Nanobody variants against an IS66 family transposase

The target is an IS66 family transposase from Bradyrhizobium, or possibly one domain of it: MKDLRLRLEKLRSDARDFTLMSQQATDVEKRELFRRMADELAIEALELEQIVKQKGQSDPGEQHEVVEFKPSSQRKRG

The starting binder is a nanobody, numbered sequentially along its chain: QVQLQESGGGLVQPGGSLRLSCAASGFDFSYYAMSWVRQAPGEGREWVSYIGAFSGSTYYADSVKGRFTIARDNVKNTLYLLMDSLKSDDTAVYYCARILGMAVVLGDLDAIDVWGQGTQVTVSS

Computed backbone of the complex, before any changes:
């Protein structure tokens, strides 16, 4: 579970990084490549987020450590 | 124990083909992007190919495009590299790699968190 959360954080960070690299690229082909990579990472992050939510809801070690999640998924569904 | 074990390497003539396999264990293989990386004698490691966990999207180094195919079997927890039209320049140790970050596609090998032990591919006339 902790490995998957770390991977999710890295996917999100990478998506931001490749978005910035696309914006800074002067070569059209590199710009398009970086955009495709950022889009790929967004897809991977979305899919992994659903898995982490499922497992996080059934993994009491991680949910119980954060007693102040009210309700456990009080964040807006988005 | 997280583990990646490559197999399928060997000696092949130029123009030949090989299929490499990588057996994964100790982690949820289907949730991770994977890559092949190679190291030719006396050189640094070179990223070869990437496959996404969920999208199935693939990326290749320019030096192998059109000749190599990466594939995965999430039921068997196995990563593959099908190598066709092999050249002497393809001689290297080939590593299976679990990917943490996609910067590996740009050659940033610090984006790899688990390495296999390698399998030798030798292309010799």
């Amino acid at each position: 579970m902790k490995d998957l959360r770390l991977r999710l954080e890295k996917l999100r960070s990478d998506a931001r990084d490749f978005t910035l690299m696309s914006q800074q690229a002067t070569d059209v082909e590199k710009r398009e490549l970086f955009r495709r990579m950022a889009d790929e990472l967004a897809i991977e992050a979305l899919e992994l987020e659903q898995i982490v939510k499922q497992k996080g809801q059934s993994d009491p070690g991680e949910q119980h450590e954060v007693v102040e999640f009210k309700p456990s998924s009080q964040r807006k569904r988005g | 124990q997280v583990q990646l074990q490559e197999s399928g390497g060997g000696l092949v003539q130029p123009g030949g083909s090989l299929r490499l396999s990588c057996a994964a264990s100790g982690f949820d293989f289907s949730y991770y992007a994977m890559s092949w990386v190679r190291q030719a004698p006396g050189e640094g490691r070179e990223w070869v190919s990437y496959i996404g966990a969920f999208s199935g999207s693939t990326y290749y180094a320019d030096s192998v495009k059109g000749r190599f195919t990466i594939a995965r079997d999430n039921v068997k927890n196995t990563l593959y590299l099908l190598m066709d039209s092999l050249k002497s320049d393809d001689t290297a140790v080939y590593y299976c790699a679990r990917i943490l970050g996609m910067a590996v596609v740009l050659g940033d090998l610090d984006a790899i968190d688990v390495w296999g032990q390698g399998t030798q591919v030798t292309v010799s006339s």

All structures and binding outcomes described here come from computation, and none has been measured.

Round 1 makes the replacement Y59L in the binder's CDR2 loop, where Tyr59 rests against the target's Leu33 and Met37. The likely effect is that binding gets neither stronger nor weaker. Leu59 only grazes target Arg36, but binder Tyr50 now meets target Glu40 and hydrogen-bonds to it, which may offset the loss of the ring. The starting design remains the current lead.

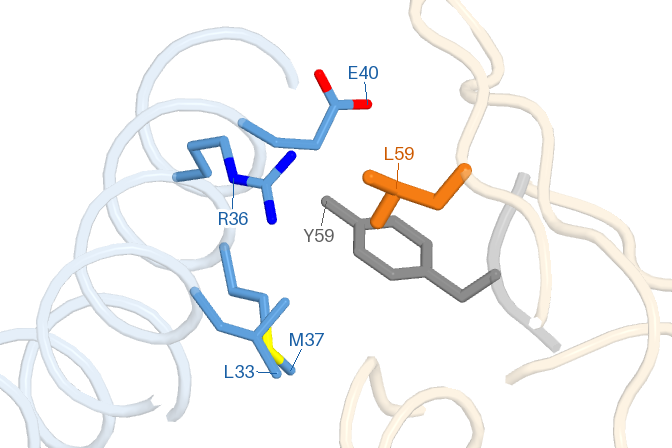
Y59L is shown with the old side chain in gray, the new one in orange, and target Leu33, Arg36, Met37 and Glu40 in blue. Only one of the repeated predictions is pictured each time, with dashes for its possible hydrogen bonds; only those that persist from model to model count as bonds in the text.

Round 2 tries F54P, also in CDR2. Phe54 lies against target Glu44, Glu47, Leu48 and Ile51, and its backbone hydrogen-bonds to Glu44. Per the model, F54P probably lowers affinity for the target sharply. The variant cannot be placed reliably, but proline has neither an aromatic ring nor a backbone NH, so it plausibly forfeits both kinds of contact.

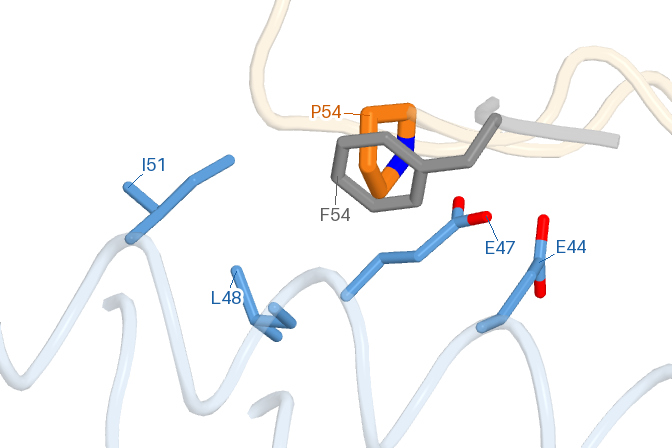
F54P is shown with target Glu44, Glu47, Leu48 and Ile51.

Round 3 moves to CDR3 with M102K. Met102 touches target Met37, Glu40 and Leu41 and makes a backbone hydrogen bond to target Asp14. With the current lead as reference, predicted affinity decreases. No dependable structure emerges. Lysine resembles methionine in length, but its charge may be costly to bury in this partly hydrophobic patch, even with acidic residues nearby.

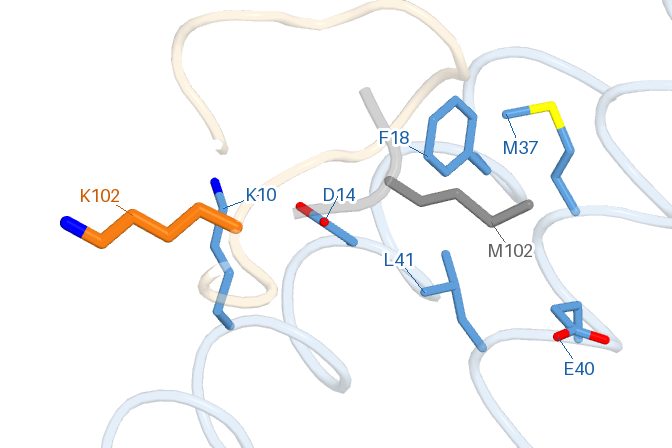
M102K is overlaid on the earlier design's pose, near target Asp14, Met37, Glu40 and Leu41.

Round 4 tests A53I in CDR2, where Ala53 hydrogen-bonds to target Glu44 through its backbone. With A53I, the modelled association seems to deteriorate greatly. The binding geometry is uncertain, though a branched side chain may be hard to fit where the backbone comes so close to the target.

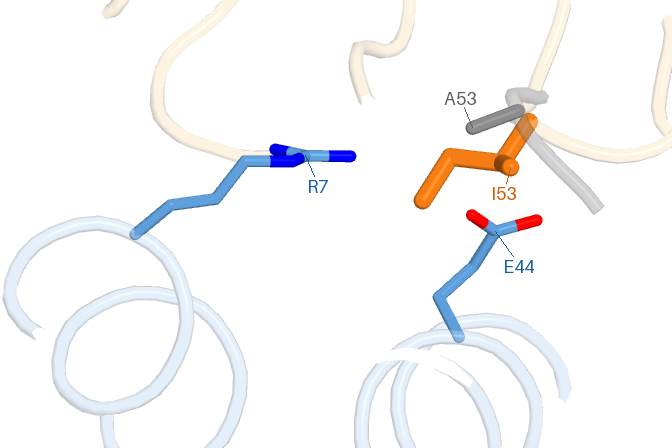
A53I is overlaid on the earlier design's pose, with target Arg7 and Glu44.

Round 5 applies M102P to the methionine that contacts target Asp14, Met37, Glu40 and Leu41. The predicted effect is that binding gets much weaker. The model offers no trustworthy arrangement of the complex. Proline shortens the side chain, removes the backbone NH and constrains the loop, and any of these could contribute.

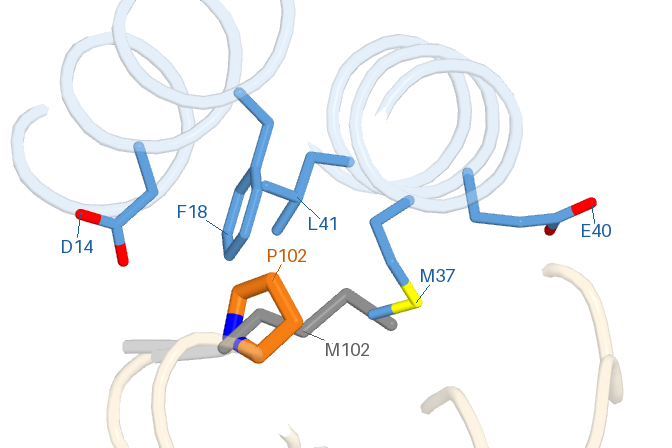
M102P is shown with target Asp14, Phe18, Met37, Glu40 and Leu41.

Round 6 makes G101S in CDR3, where Gly101 only brushes target Lys10 and Asp14. Per the model, this replacement probably boosts affinity. Ser101 sits against Asp14 and hydrogen-bonds to it, and a small hydroxyl meeting a carboxylate is a reasonable source of the gain. Elsewhere, binder Tyr50 engages target Glu40 and binder Ala103 reaches target Phe18, while binder Tyr59 leaves target Leu33 and Met37 and binder Met102 loses its bond to Asp14. G101S is carried forward in the current lead.

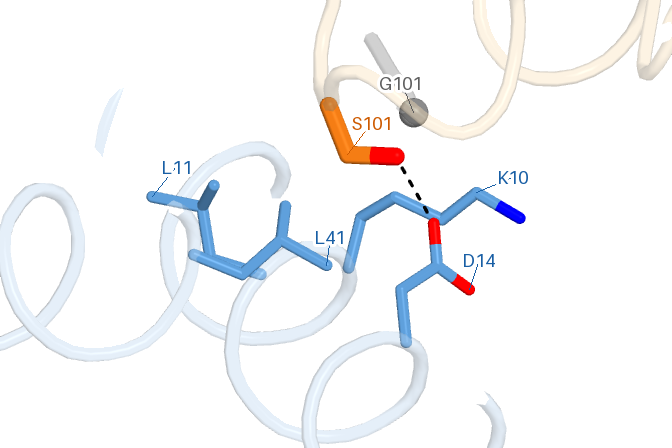
G101S is shown with target Lys10, Leu11, Asp14 and Leu41.

Round 7 changes the neighboring residue with L100D. Leu100 lies along target Arg7 and Lys10. Relative to the current lead, computed affinity decreases steeply, and the variant has no reliable pose. An acid might seem a natural partner for these basic residues, but their side chains have long hydrocarbon stems, which may be what leucine exploits.

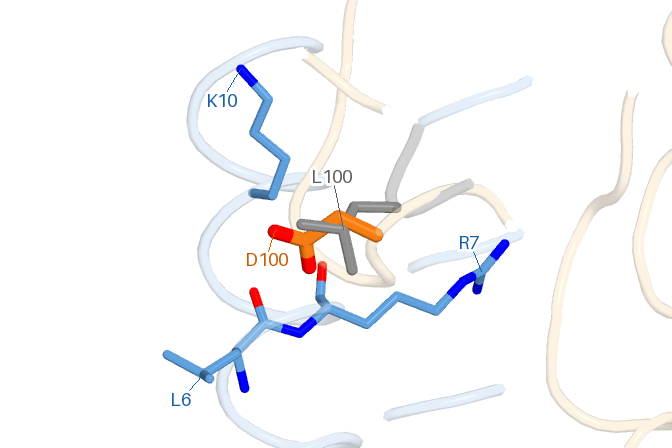
L100D is overlaid on the earlier design's pose, with target Leu6, Arg7 and Lys10.

Round 8 tries Y59N. In the current lead, Tyr59 leans on target Arg36. With Y59N, the predicted association seems to deteriorate severely. The new contacts cannot be assigned with confidence. Since leucine is tolerated in the starting design, a short polar side chain may lack nonpolar surface that this position needs, although the two backgrounds differ.

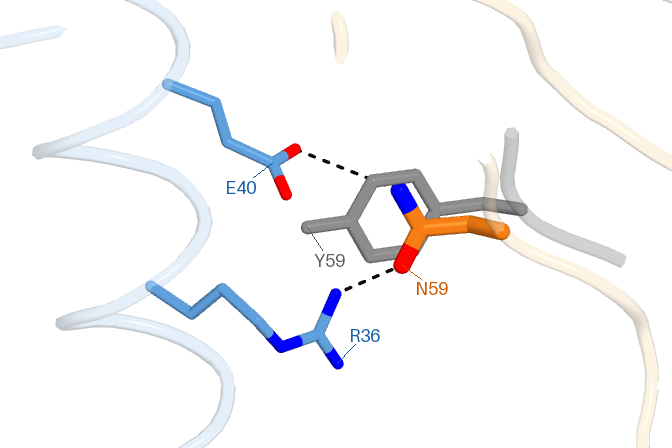
Y59N is shown with target Arg36 and Glu40.

Round 9 turns to CDR1 with Y31N. Tyr31 covers target Leu4, Ile51 and Lys55, and its backbone hydrogen-bonds to target Arg7. The expected effect is that binding gets weaker. Asn31 keeps the backbone bond but none of the packing, which suggests that the ring itself matters. Binder Tyr32 also parts from Leu4 and binder Tyr50 from target Glu40, while binder Tyr59 regains target Leu33.

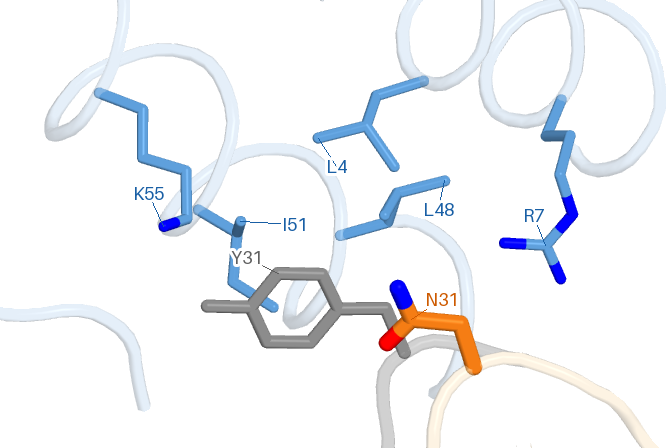
Y31N is shown with target Leu4, Arg7, Leu48, Ile51 and Lys55.

Round 10 tests A33R in CDR1, where Ala33 makes only glancing contact with target Arg7 and Glu44. According to the model, A33R probably lowers affinity. The pose is unresolved. Arginine could in principle pair with Glu44, but it may find too little room or be repelled by Arg7.

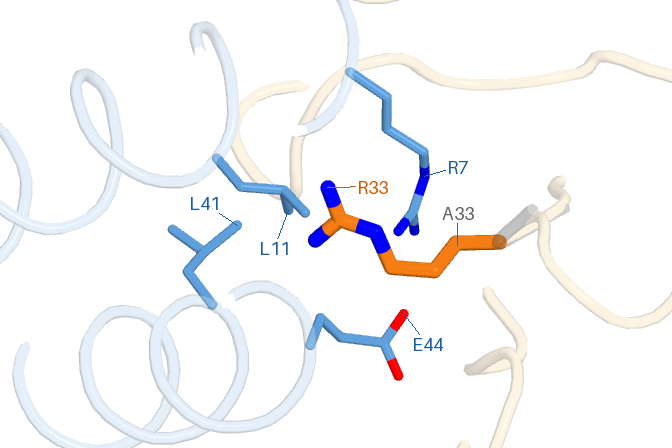
A33R is overlaid on the earlier design's pose, with target Arg7, Leu11, Leu41 and Glu44.

Round 11 makes A103H in CDR3, where Ala103 touches target Phe18. Predicted affinity increases over that of the current lead. His103 keeps the Phe18 contact, settles against target Asp17, and hydrogen-bonds to both Asp17 and target Asp14. A ring with polar nitrogens seems well suited to a spot where aromatic and acidic residues meet. Binder Tyr59 also recovers target Leu33 and Met37 and bonds to target Glu40, which loses its links to binder Tyr50 and Ser55. A103H joins G101S in the current lead.

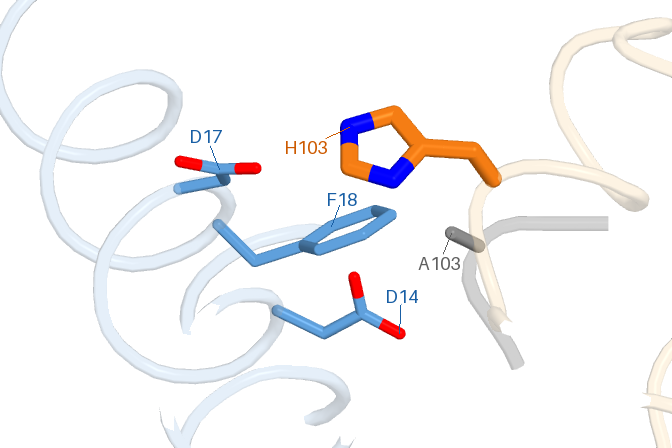
A103H is shown with target Asp14, Asp17 and Phe18.

Round 12 tries A33G, at an alanine that now just skims target Arg7. With A33G, the modelled association seems to deteriorate. Gly33 skims Arg7 in the same way, and binder His103 loses its bond to target Asp14. The local contacts do not explain the result. As arginine also fares worse here, alanine may support the loop's shape without crowding it.

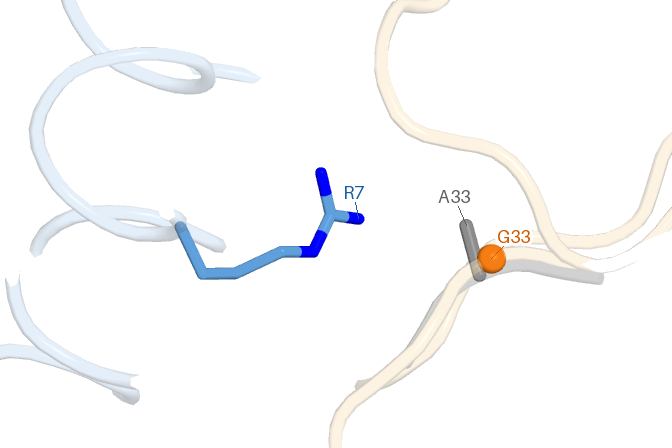
A33G is shown with target Arg7.

Round 13 applies M102P to the current lead, in which Met102 nestles among target Phe18, Met37 and Leu41 and again has its backbone bond to target Asp14. The predicted effect is that binding gets much weaker. Pro102 touches all of these residues but cannot donate that hydrogen bond. The bonds from binder His103 to Asp14 and from binder Tyr59 to target Glu40 also go, though binder Ser55 gains one to Glu40. Together with round 5, this suggests that backbone bonding and shape matter here alongside hydrophobic contact.

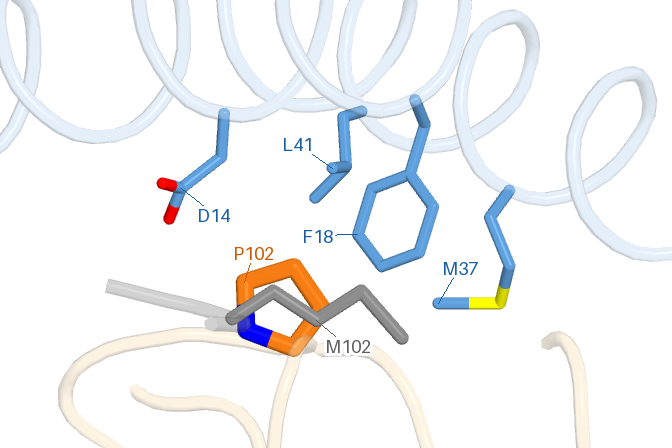
M102P is shown with target Asp14, Phe18, Met37 and Leu41.

Round 14 tests S101R, at the serine that hydrogen-bonds to target Asp14. Per the model, S101R probably lowers affinity a great deal. No convincing pose is found. A salt bridge to Asp14 is conceivable, but a position that accepts glycine and prefers serine may be too tight for arginine, and the target's Arg7 and Lys10 put like charges nearby.

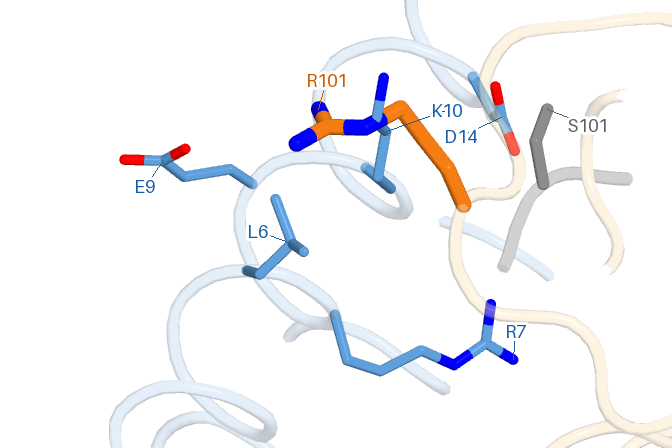
S101R is overlaid on the earlier design's pose, near target Arg7, Glu9, Lys10 and Asp14.

Round 15 makes S55T in CDR2, where Ser55 hydrogen-bonds to target Glu44. With the current lead as reference, computed affinity increases greatly. Thr55 bonds to Glu44 through both side chain and backbone, and fits against target Glu40, Ile43 and Glu44. Threonine keeps the hydroxyl and adds a methyl group, which probably fills space along the target helix. Binder His103 loses its bond to target Asp14, so that bond appears dispensable and is a doubtful explanation for round 12. S55T is added to the current lead.

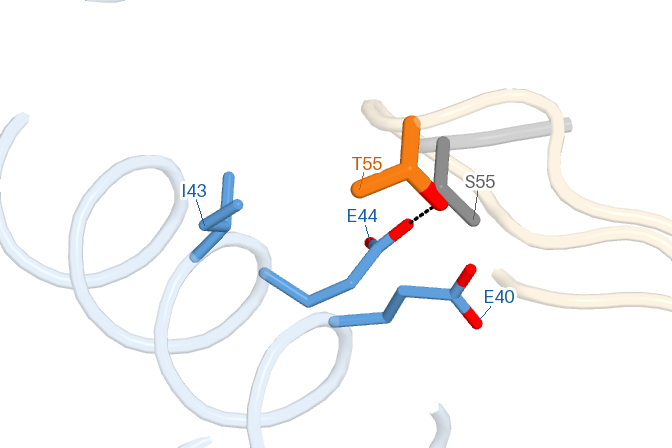
S55T is shown with target Glu40, Ile43 and Glu44.

Round 16 tries Y59L in this background, where Tyr59 rests on target Leu33 and Met37 and hydrogen-bonds to target Arg36 and Glu40. With Y59L, the predicted association seems to deteriorate sharply. Leu59 keeps only the Met37 contact, while binder Thr55 gains a bond to Glu40. The same replacement is neutral in round 1, probably because the tyrosine there has no such hydrogen bonds to lose. Tolerance seen in one design therefore needs rechecking after other positions change.

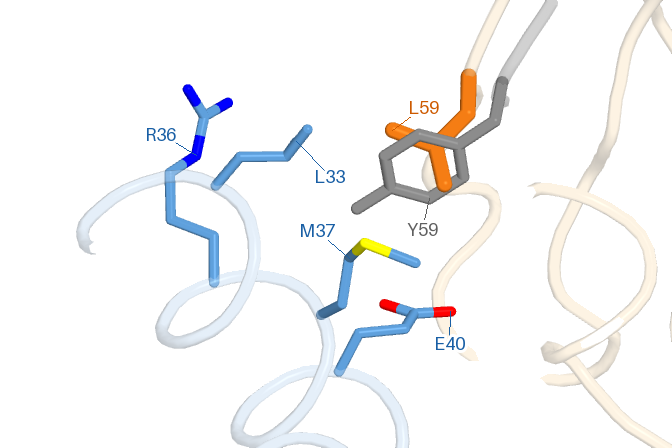
Y59L is shown with target Leu33, Arg36, Met37 and Glu40.

Round 17 tests A53H, at the alanine whose backbone bonds to target Glu44. The expected effect is that binding gets much weaker. His53 touches target Leu11 and Glu44 and hydrogen-bonds to the latter. However, binder Phe54 loses its backbone bond to Glu44, binder Thr55 comes off target Glu40, and binder Tyr32 comes off target Leu4. The larger residue seems to make its contacts at the expense of more useful ones.

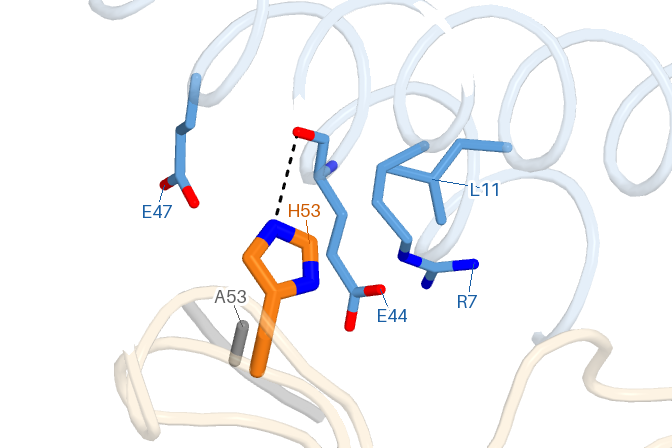
A53H is shown with target Arg7, Leu11, Glu44 and Glu47.

Round 18 makes F54N. Phe54 still spans target Glu44, Glu47, Leu48 and Ile51, with its backbone bonded to Glu44. In the model, F54N probably lowers affinity by a wide margin. Asn54 scarcely reaches the glutamates, and binder Thr55 loses its packing against target Glu40 and Ile43. Unlike proline, asparagine retains a backbone NH, so this result points to the large hydrophobic ring as what seats the loop.

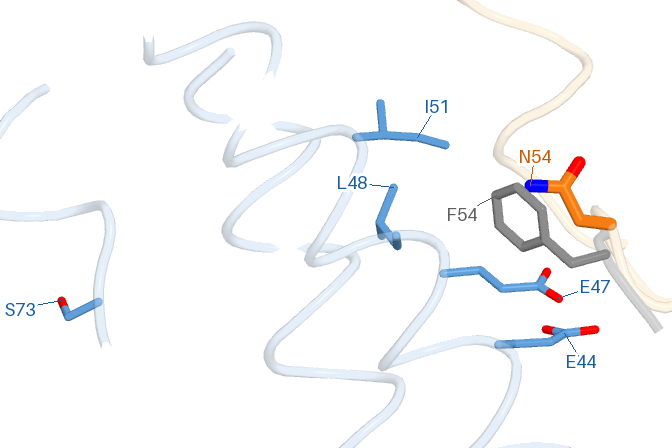
F54N is shown with target Glu44, Glu47, Leu48 and Ile51.

Round 19 tries A53Y, again starting from alanine and its backbone bond to target Glu44. Against the current lead, predicted affinity decreases. Tyr53 keeps that bond, lies against target Glu44 and Glu47, and hydrogen-bonds to the target backbone at Glu44 and Leu48. Binder Phe54, however, shifts from target Leu48 and Ile51 to target Ile43, and binder Tyr32 loses target Leu4. As with isoleucine and histidine, extra bulk seems to disturb the fit, though tyrosine's new bonds may soften the cost.

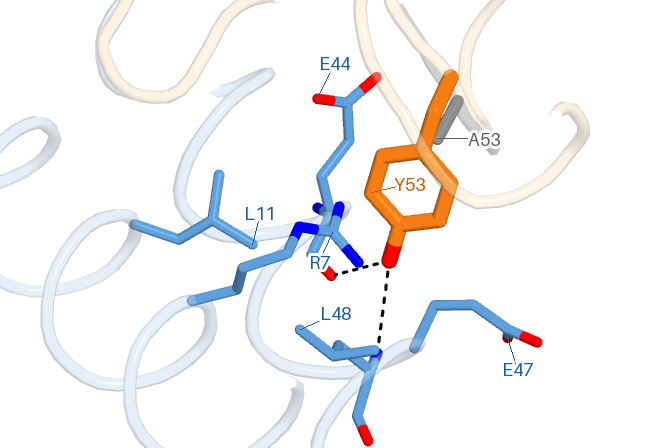
A53Y is shown with target Arg7, Leu11, Glu44, Glu47 and Leu48.

The best design in the series is the one from round 15, carrying G101S, A103H and S55T. It is predicted to bind far better than the start, and its interface is modelled with confidence.

Its sequence is: QVQLQESGGGLVQPGGSLRLSCAASGFDFSYYAMSWVRQAPGEGREWVSYIGAFTGSTYYADSVKGRFTIARDNVKNTLYLLMDSLKSDDTAVYYCARILSMHVVLGDLDAIDVWGQGTQVTVSS

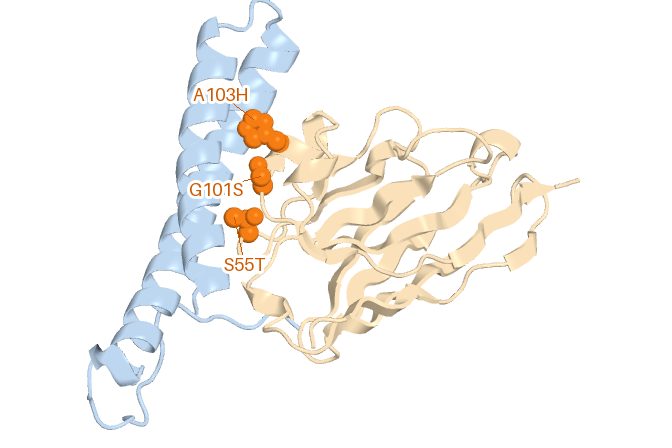
The whole final complex is shown with the target in pale blue, the binder in pale orange, and the side chains from S55T, G101S and A103H as orange spheres.

Against this largely helical site, the predictions favor a binder that covers hydrophobic patches while offering hydrogen bonds to the acidic residues beside them. In CDR1 and CDR2 they favor aromatic rings: Tyr31 on target Leu4, Ile51 and Lys55, Phe54 on target Leu48 and Ile51, and Tyr59 on target Leu33 and Met37, where it also bonds to target Arg36 and Glu40. Target Glu44 is held by the backbone of binder residues 53 to 55, and threonine at 55 supplies both a hydroxyl and extra packing.

In CDR3 they favor nonpolar side chains at 100 and 102, with leucine along target Leu6, Arg7 and Lys10 and methionine among target Phe18, Met37 and Leu41. They also favor a small hydroxyl at 101 for target Asp14, and histidine at 103 for target Asp17 and Phe18. Other binder residues, including Tyr32, Ser57, Val105 and Leu106, contact the target too, but their preferences are untested.

The predictions disfavor proline at binder positions 54 and 102, asparagine in place of the aromatic residues at 31, 54 and 59, bulky side chains at 53, and glycine at 33. They also disfavor each charged replacement tried, at 33, 100, 101 and 102, even though an opposite charge lies nearby on the target.